# Mutating an antibody Fv against a Trm112 family protein

The target is a Trm112 family protein from a Verrucomicrobiae bacterium.

Target sequence: MSDVPLPHPEPELLAILRCPETGQPLSLADPARFEALRGLFPADPGEGGEIQGALIREDGRRAYPIRNGFPILLIDAAAKVDMDSTQPC

Starting heavy and light chains, each numbered sequentially: VH: QVQLVESGGGVVQPGRSLRLSCAASGFTVSDYIMHWVRQAPGKGLEWVALILRSGSRTYYADSVKGRFTISRDNSKNTVYLQVNTLRAEDTALYYCARDRGPPGEPNDLAAAYWGQGTLVTVSS VL: QSVLTQPPSVSAAPGQMVTISCSGSSSNIDVTGASWYQHLPGTAPKLLIYDNNKRSSGIPDRFSGSKSGTSVTLGITGLQTGDEADYYCGTFDIRRLALVFGGGTKLTVL

The two are predicted to dock like this:
């Protein structure tokens, strides 16, 4: 019998959140999407908490980490998800 | 017509417990996020607790965590607030409220329908 | 001190307009929708505005809401003596995982 705490608030509650940069809706990343994002988050400058999940912006271009059970909705904490849709300059 | 009727308030000594009830009509309580909000004499509104539509997940204000428990009984269409280890600062008019969001619609946390409140006075 | 900051009082004459401000932070107003409530003494609170600028059912269009950064504003035009009440802003705070209210603003219609 596990007493491991939930890594985030219920998705029903998370659905009220909006991106602080654009106001777009956010949604909880499924496990596969989260693993792809895990290495893209900026380093936490002095207060490590394991990243336990992510919220993806509706356009797919930003994701925000969930640390210690809390969404970190700060622009400089976001992972930038580059779409490989443009040619290199 | 949506109606919420709170009951179970009263005058109690510090350290005692009460169970507040919110009888709902005109809707099914399990289809909506339900809230408890209180107002102490001469003070503003203070959110106390909510219970989500799905499952039985609950959230509490820091001031009441570990002492208060929100629950619902779907067979009675009723929401409860168990208020334990009462303190003088818990003296307030306690409102039950239904969130605005209908079933299956986008979430917002806005208390659209309110009862009349039930008064809890904690006095020695 | 309330998590959301409102002026303690505002006043204006009948027929005039007034705004009520509500200042929050990056953990609440910046990332969620805010609501506004009217509270007349002896009655239950009444939802006026939700999701920053949407009017609740039955609320006349002289009530409006707006958001700028970490602040929201309630606007009331064509003031009536019946608008004299306490007004509260409220929103969800992601750090607290809780709803938070402002301290309230008493509107006096002179």
């Amino acid at each position: 019998m596990s007493d491991v705490p939930l890594p985030h608030p219920e998705p029903e509650l998370l659905a009220i959140l909006r991106c602080p940069e654009t106001g777009q809706p956010l949604s909880l990343a499924d496990p596969a999407r989260f693993e792809a994002l895990r290495g893209l988050f900026p380093a936490d400058p002095g207060e490590g908490g394991e990243i336990q999940g992510a919220l993806i912006r509706e356009d797919g271009r930003r994701a925000y980490p969930i640390r210690n059970g809390f969404p970190i909705l700060l622009i400089d904490a976001a992972a930038k998800v580059d779409m490989d849709s443009t040619q290199p300059c | 017509q949506v109606q919420l009727v709170e009951s179970g308030g009263g005058v109690v000594q510090p350290g005692r417990s009460l169970r507040l009830s919110c009888a709902a009509s005109g809707f099914t309580v399990s289809d909506y996020i339900m809230h408890w909000v209180r107002q102490a004499p001469g003070k503003g509104l203070e959110w106390v607790a909510l219970i989500l539509r799905s499952g039985s997940r609950t959230y509490y204000a820091d001031s009441v965590k570990g002492r208060f428990t929100i629950s619902r009984d779907n067979s009675k269409n009723t929401v409860y607030l168990q208020v334990n280890t009462l303190r003088a600062e818990d003296t307030a008019l306690y409102y039950c409220a239904r969130d605005r969001g209908p079933p299956g619609e986008p979430n917002d946390l806005a208390a659209a329908y309110w009862g009349q409140g039930t008064l809890v006075t904690v006095s020695s | 001190q309330s998590v959301l900051t409102q002026p303690p009082s505002v006043s204006a004459a009948p027929g005039q307009m007034v705004t009520i401000s509500c200042s929050g932070s990056s953990s609440n107003i910046d990332v969620t929708g805010a609501s506004w409530y009217q509270h007349l003494p002896g009655t239950a609170p009444k939802l006026l505005i939700y999701d920053n600028n949407k009017r609740s059912s039955g609320i006349p269009d002289r009530f409006s809401g707006s958001k700028s950064g970490t602040s929201v504003t309630l606007g009331i035009t064509g003031l009536q003596t019946g608008d004299e009440a306490d007004y509260y802003c409220g929103t969800f705070d992601i750090r607290r995982l809780a709803l938070v209210f402002g301290g309230g603003t008493k509107l006096t219609v002179l």

All structures and binding effects here are computed rather than measured, and may be mistaken.

Trial 1. Heavy D108V leaves the Fv an about equally good predicted binder. Aspartate and valine both only graze target I16, so this CDR-H3 position seems peripheral. Two contacts elsewhere disappear at no evident net cost, and the starting design remains the parent.

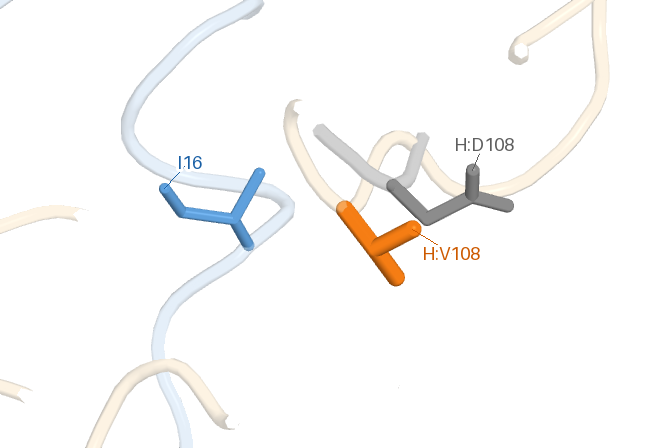
Heavy D108V beside target I16, with the old side chain gray, the new one orange and target residues blue. Dashes in these pictures mark polar contacts in a single prediction; the text goes by what most predictions agree on, which may be fewer bonds.

Trial 2. As a result of light D30L, predicted affinity rises. The CDR-L1 aspartate hardly reaches target P20, whereas leucine packs against it. Proline's nonpolar ring probably favors a hydrocarbon neighbor over a charged one. This design becomes the parent.

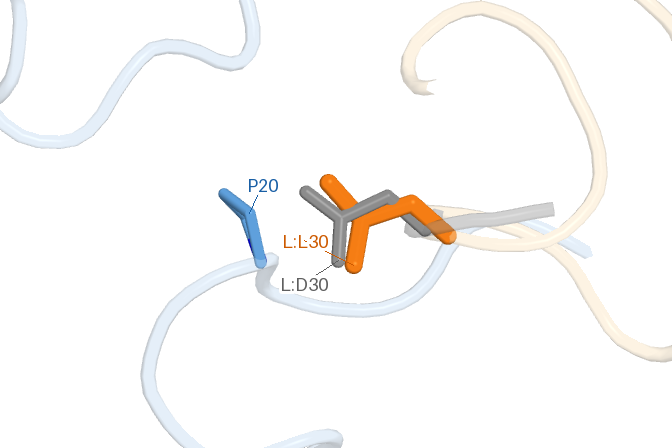
Light D30L beside target P20.

Trial 3. In predicted binding, heavy D108V/light L97M makes the Fv superior to the parent. Valine brushes target I16 and R18, methionine keeps leucine's contacts with target P9 and F70, and heavy N107 gains packing on target A15. The flexible methionine may fit better, but it is never tested alone. Both mutations are carried forward.

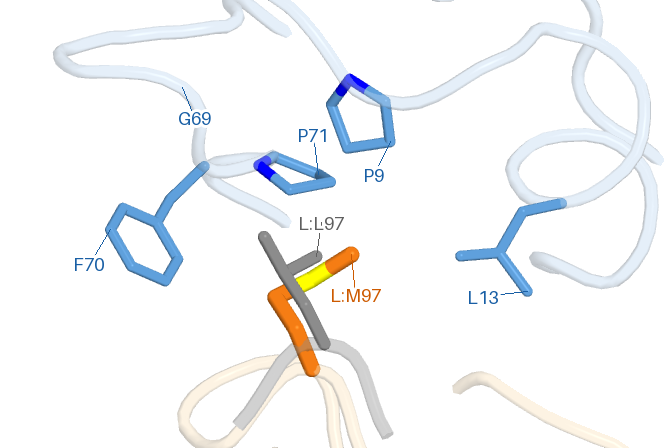
Light L97M among target P9, L13, G69, F70 and P71.

Trial 4. Following heavy R57S/Y59L, the modelled complex is about equally stable. In CDR-H2, serine keeps arginine's packing on target E10 and adds a hydrogen bond to it, while leucine takes over tyrosine's contact with target L13. The smaller pair seems to suffice, but the parent stays.

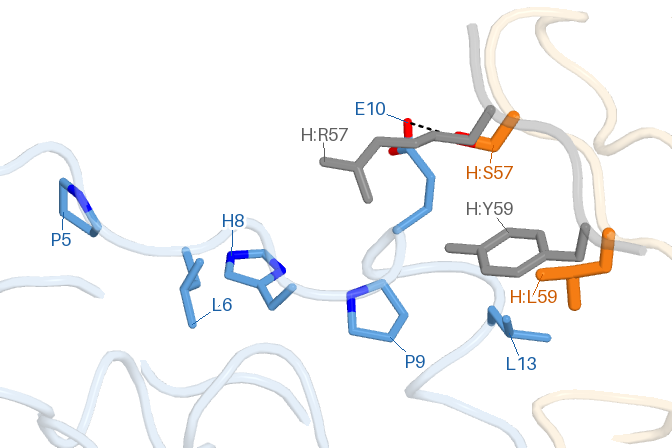
Heavy R57S/Y59L near target H8, P9, E10 and L13.

Trial 5. Heavy R53W leaves the Fv a far weaker predicted binder. The CDR-H2 arginine packs on target E12 and forms a salt bridge with it. Tryptophan retains only the packing, probably leaving the carboxylate poorly compensated. The mutation is dropped.

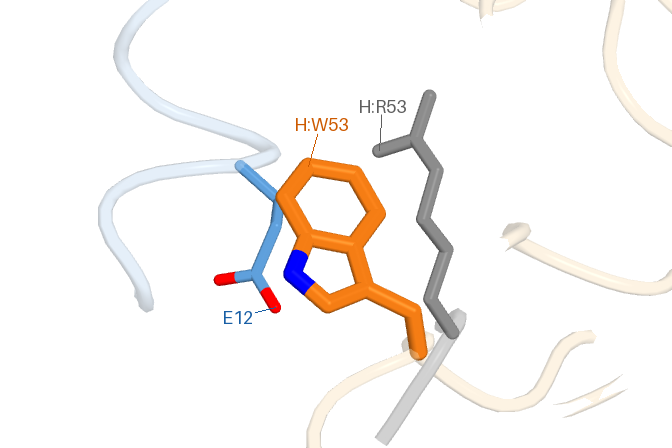
Heavy R53W beside target E12.

Trial 6. As a result of heavy L109Y/light I94W, much predicted affinity is lost. Heavy 109 goes from packing on target I16 to also contacting E12 and L13 and hydrogen bonding to their backbones. Light 94 trades target L73 for L17, F70 and P71. The added contacts do not explain the loss, though either large ring might fit poorly. Neither is kept.

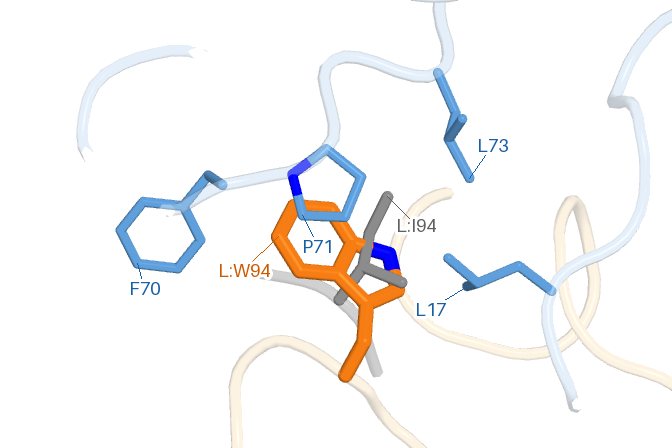
Light I94W among target L17, F70, P71 and L73.

Trial 7. In predicted binding, heavy L52K/light F92I makes the Fv far inferior to the parent. Lysine adds salt bridges to target E10 and E12, which leucine only packs against, and isoleucine retains phenylalanine's contacts with target L13 and I16. However, heavy R53 loses its packing on target E12, and heavy Y59 its packing on target L13. Burying a charge or shrinking the aromatic side chain could be responsible, and both are dropped.

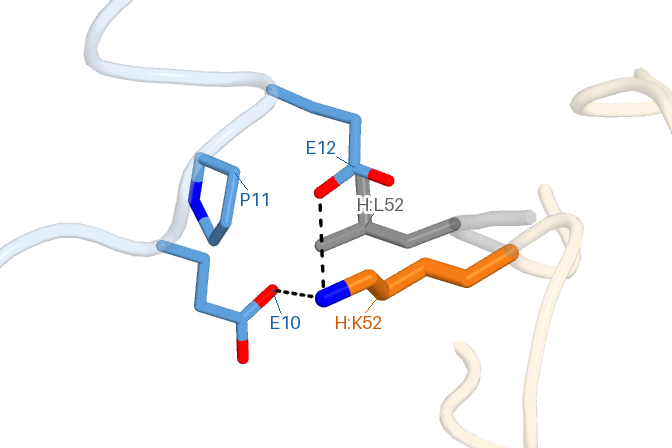
Heavy L52K near target E10, P11 and E12.

Trial 8. Following light D51S, the modelled complex is much less stable. The CDR-L2 aspartate forms a salt bridge with target R18, while the short, neutral serine makes no lasting contact. Losing the arginine's charge partner is the likely cause, and the parent stays.

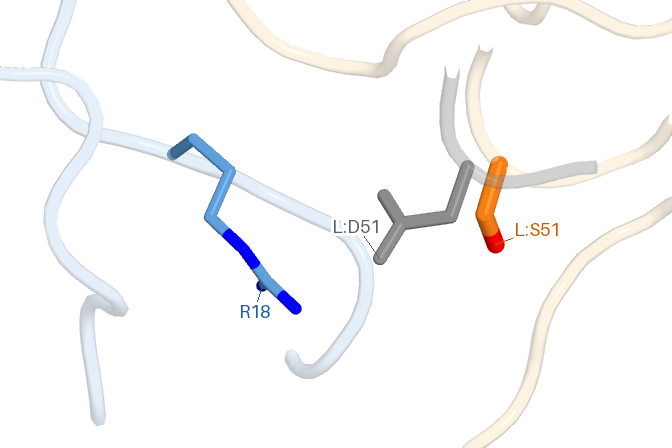
Light D51S near target R18.

Trial 9. Heavy N107Y/light F92I leaves the Fv a weaker predicted binder. Heavy 107 shifts its packing from target A15 to I16, and light 92 keeps target I16 but loses L13. Both trials containing light F92I fare poorly, which casts suspicion on it, although neither isolates it. The pair is discarded.

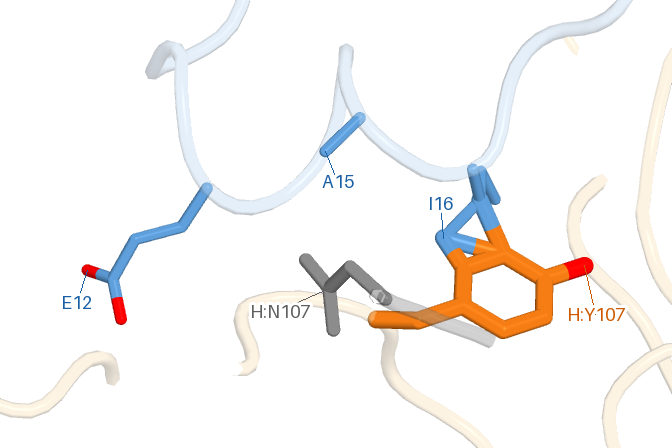
Heavy N107Y near target E12, A15 and I16.

Trial 10. As a result of light D51E, predicted affinity is neither clearly gained nor lost. Glutamate only grazes target R18, without aspartate's salt bridge, yet avoids the penalty seen with serine. A nearby negative charge may therefore matter more than exact pairing. The parent keeps aspartate.

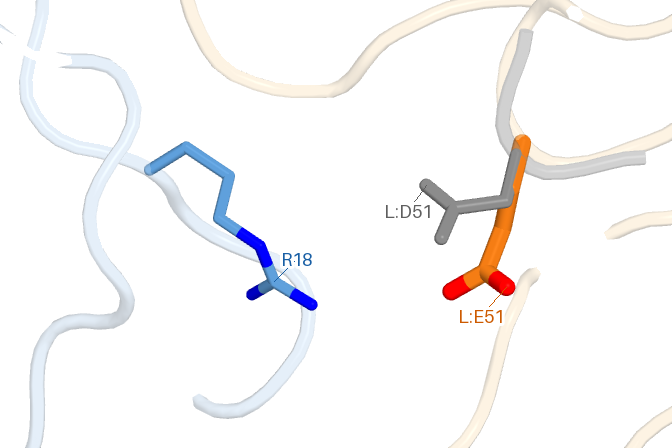
Light D51E near target R18.

Trial 11. In predicted binding, light R95S puts the Fv about on par with the parent. Both side chains make only glancing contact with target F70, so this CDR-L3 arginine appears to contribute little. The parent is unchanged.

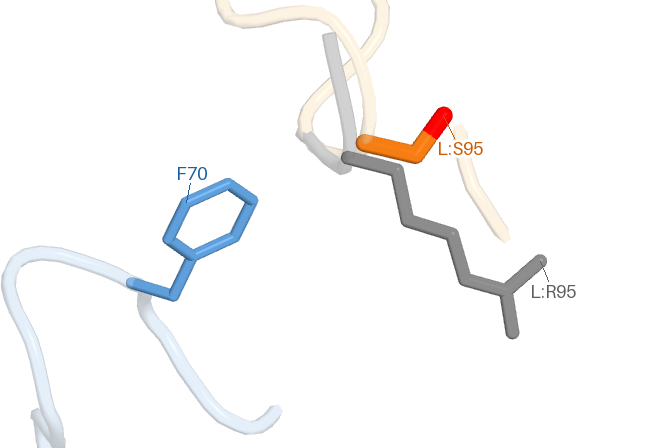
Light R95S near target F70.

Trial 12. Following light D51Q, the modelled complex is far less stable. The salt bridge to target R18 disappears, the Fv shifts on the target, and heavy I33 and R53 stop packing on target E12. Glutamine resembles the tolerated glutamate in size but is neutral, strengthening the inference that charge matters here. It is not kept.

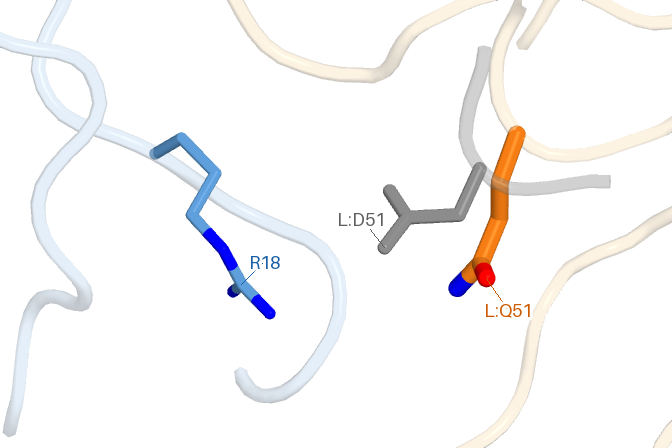
Light D51Q near target R18.

Trial 13. Light V31E leaves the Fv a much weaker predicted binder. This CDR-L1 position keeps its backbone hydrogen bond with target R18 and its packing on L73, but loses P20. Light F92 also loses target L13. A carboxylate probably suits this nonpolar patch poorly, even with an arginine close by, and valine stays.

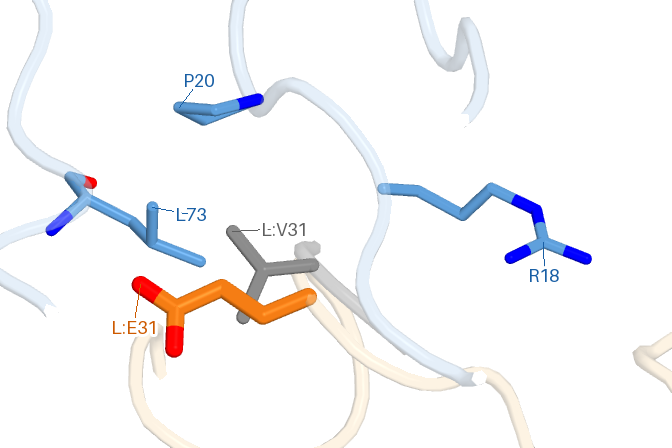
Light V31E among target R18, P20 and L73.

Trial 14. As a result of heavy L109M/light D51S, predicted affinity falls sharply. Methionine packs on target I16 as leucine does, while serine again forfeits the salt bridge to target R18. Light D51S alone causes a large loss, so it could account for this one, and methionine offers no evident rescue. Both are dropped.

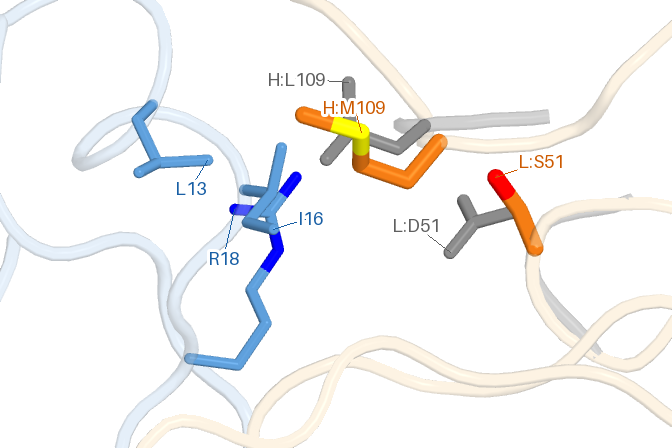
Heavy L109M/light D51S with target L13, I16 and R18.

Trial 15. In predicted binding, heavy R57K makes the Fv roughly the parent's equal. Lysine preserves both the positive charge and the packing on target E10, and adds no new contact. The parent stays.

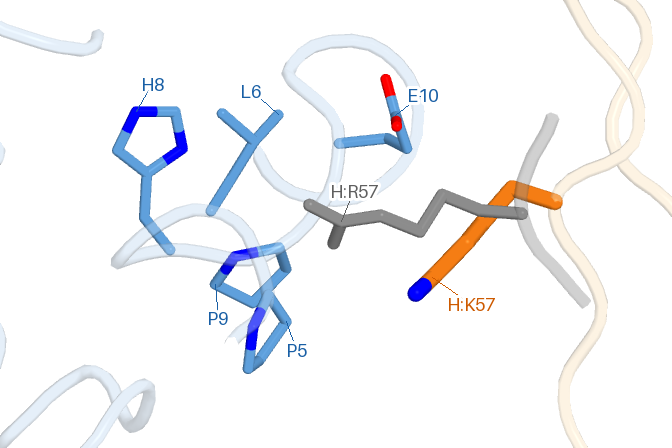
Heavy R57K near target H8, P9 and E10.

Trial 16. Following heavy R57Q, the modelled complex is more stable. Where arginine packs only on target E10, glutamine packs on P9 too and hydrogen bonds to the backbones of H8 and E10. Heavy S54 gains a hydrogen bond to target E10, and light T32 packs on target I16. The amide, both donor and acceptor, seems to match this loop's backbone better than the other side chains tried. This design becomes the parent.

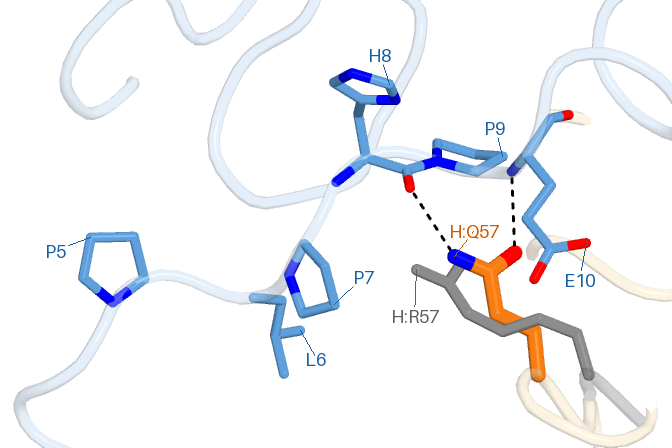
Heavy R57Q along target P7, H8, P9 and E10.

Trial 17. Light F92Y leaves the Fv a weaker predicted binder. The ring keeps target I16 but loses L13. Hydrogen bonds from heavy S54 and S56 to target E10, and from heavy Q57 to target H8, also vanish, although light G33 gains a backbone bond with target I16. The added hydroxyl may disturb the seating on this nonpolar surface, and phenylalanine stays.

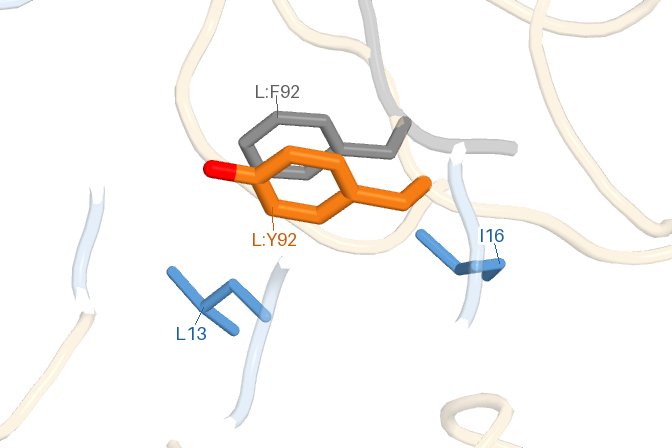
Light F92Y beside target L13 and I16.

Trial 18. As a result of heavy Y59F/light R95V, predicted affinity is essentially unchanged. Phenylalanine packs on target L13 as tyrosine does, and valine, like arginine, only skims target F70. Neither the hydroxyl nor the charge appears necessary, and the parent is retained.

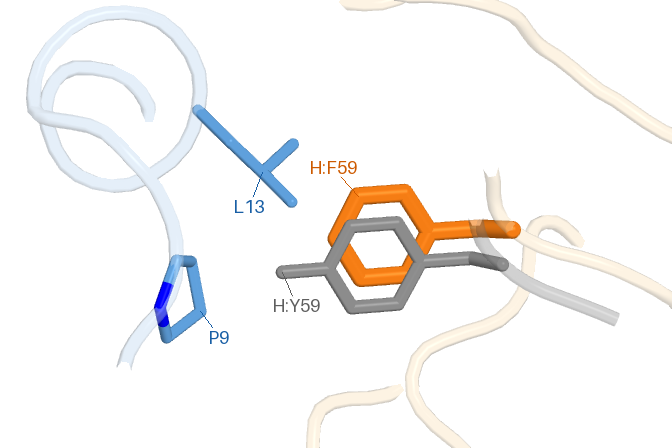
Heavy Y59F near target P9 and L13.

The best design is that of trial 16, carrying heavy R57Q/D108V and light D30L/L97M. It is predicted to bind far better than the starting Fv, with a confidently modelled interface.

Final sequences: VH: QVQLVESGGGVVQPGRSLRLSCAASGFTVSDYIMHWVRQAPGKGLEWVALILRSGSQTYYADSVKGRFTISRDNSKNTVYLQVNTLRAEDTALYYCARDRGPPGEPNVLAAAYWGQGTLVTVSS VL: QSVLTQPPSVSAAPGQMVTISCSGSSSNILVTGASWYQHLPGTAPKLLIYDNNKRSSGIPDRFSGSKSGTSVTLGITGLQTGDEADYYCGTFDIRRMALVFGGGTKLTVL

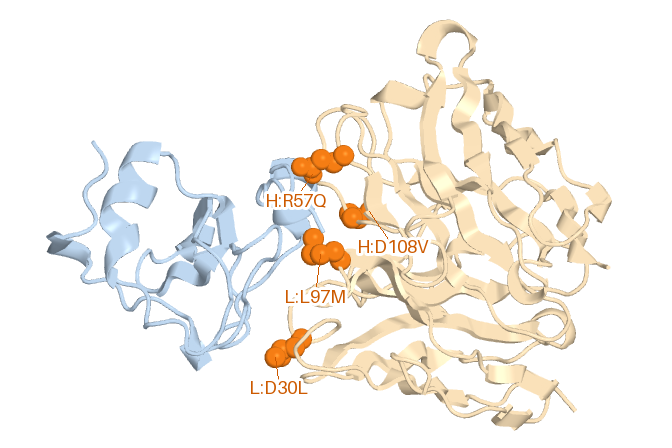
The final complex, with the target pale blue, the Fv pale orange and side chains differing from the start as orange spheres.

The predictions favor a binder that meets two target charges with their opposites: arginine at heavy 53 for target E12, and aspartate or glutamate at light 51 for target R18. Along the target loop from H8 to E10, they favor neutral hydrogen bonding, led by glutamine at heavy 57 and supported by heavy S54 and S56.

Elsewhere they favor mostly nonpolar packing. Light L30 and V31 cover target P20, light V31 and I94 meet target L73, and light M97 lies against target P9 and F70. Light F92 and heavy L109 share target L13 and I16, with heavy L52 and Y59 also on L13. Heavy 59 appears to accept other nonpolar residues, and light 95 and heavy 108 seem permissive.

The models argue against neutralizing light 51, putting tryptophan at heavy 53, acidic residues at light 30 or 31, and a hydroxyl on light F92. Less certainly, because they occur only in pairs, they disfavor lysine at heavy 52, isoleucine at light 92, and large rings at heavy 107, heavy 109 or light 94.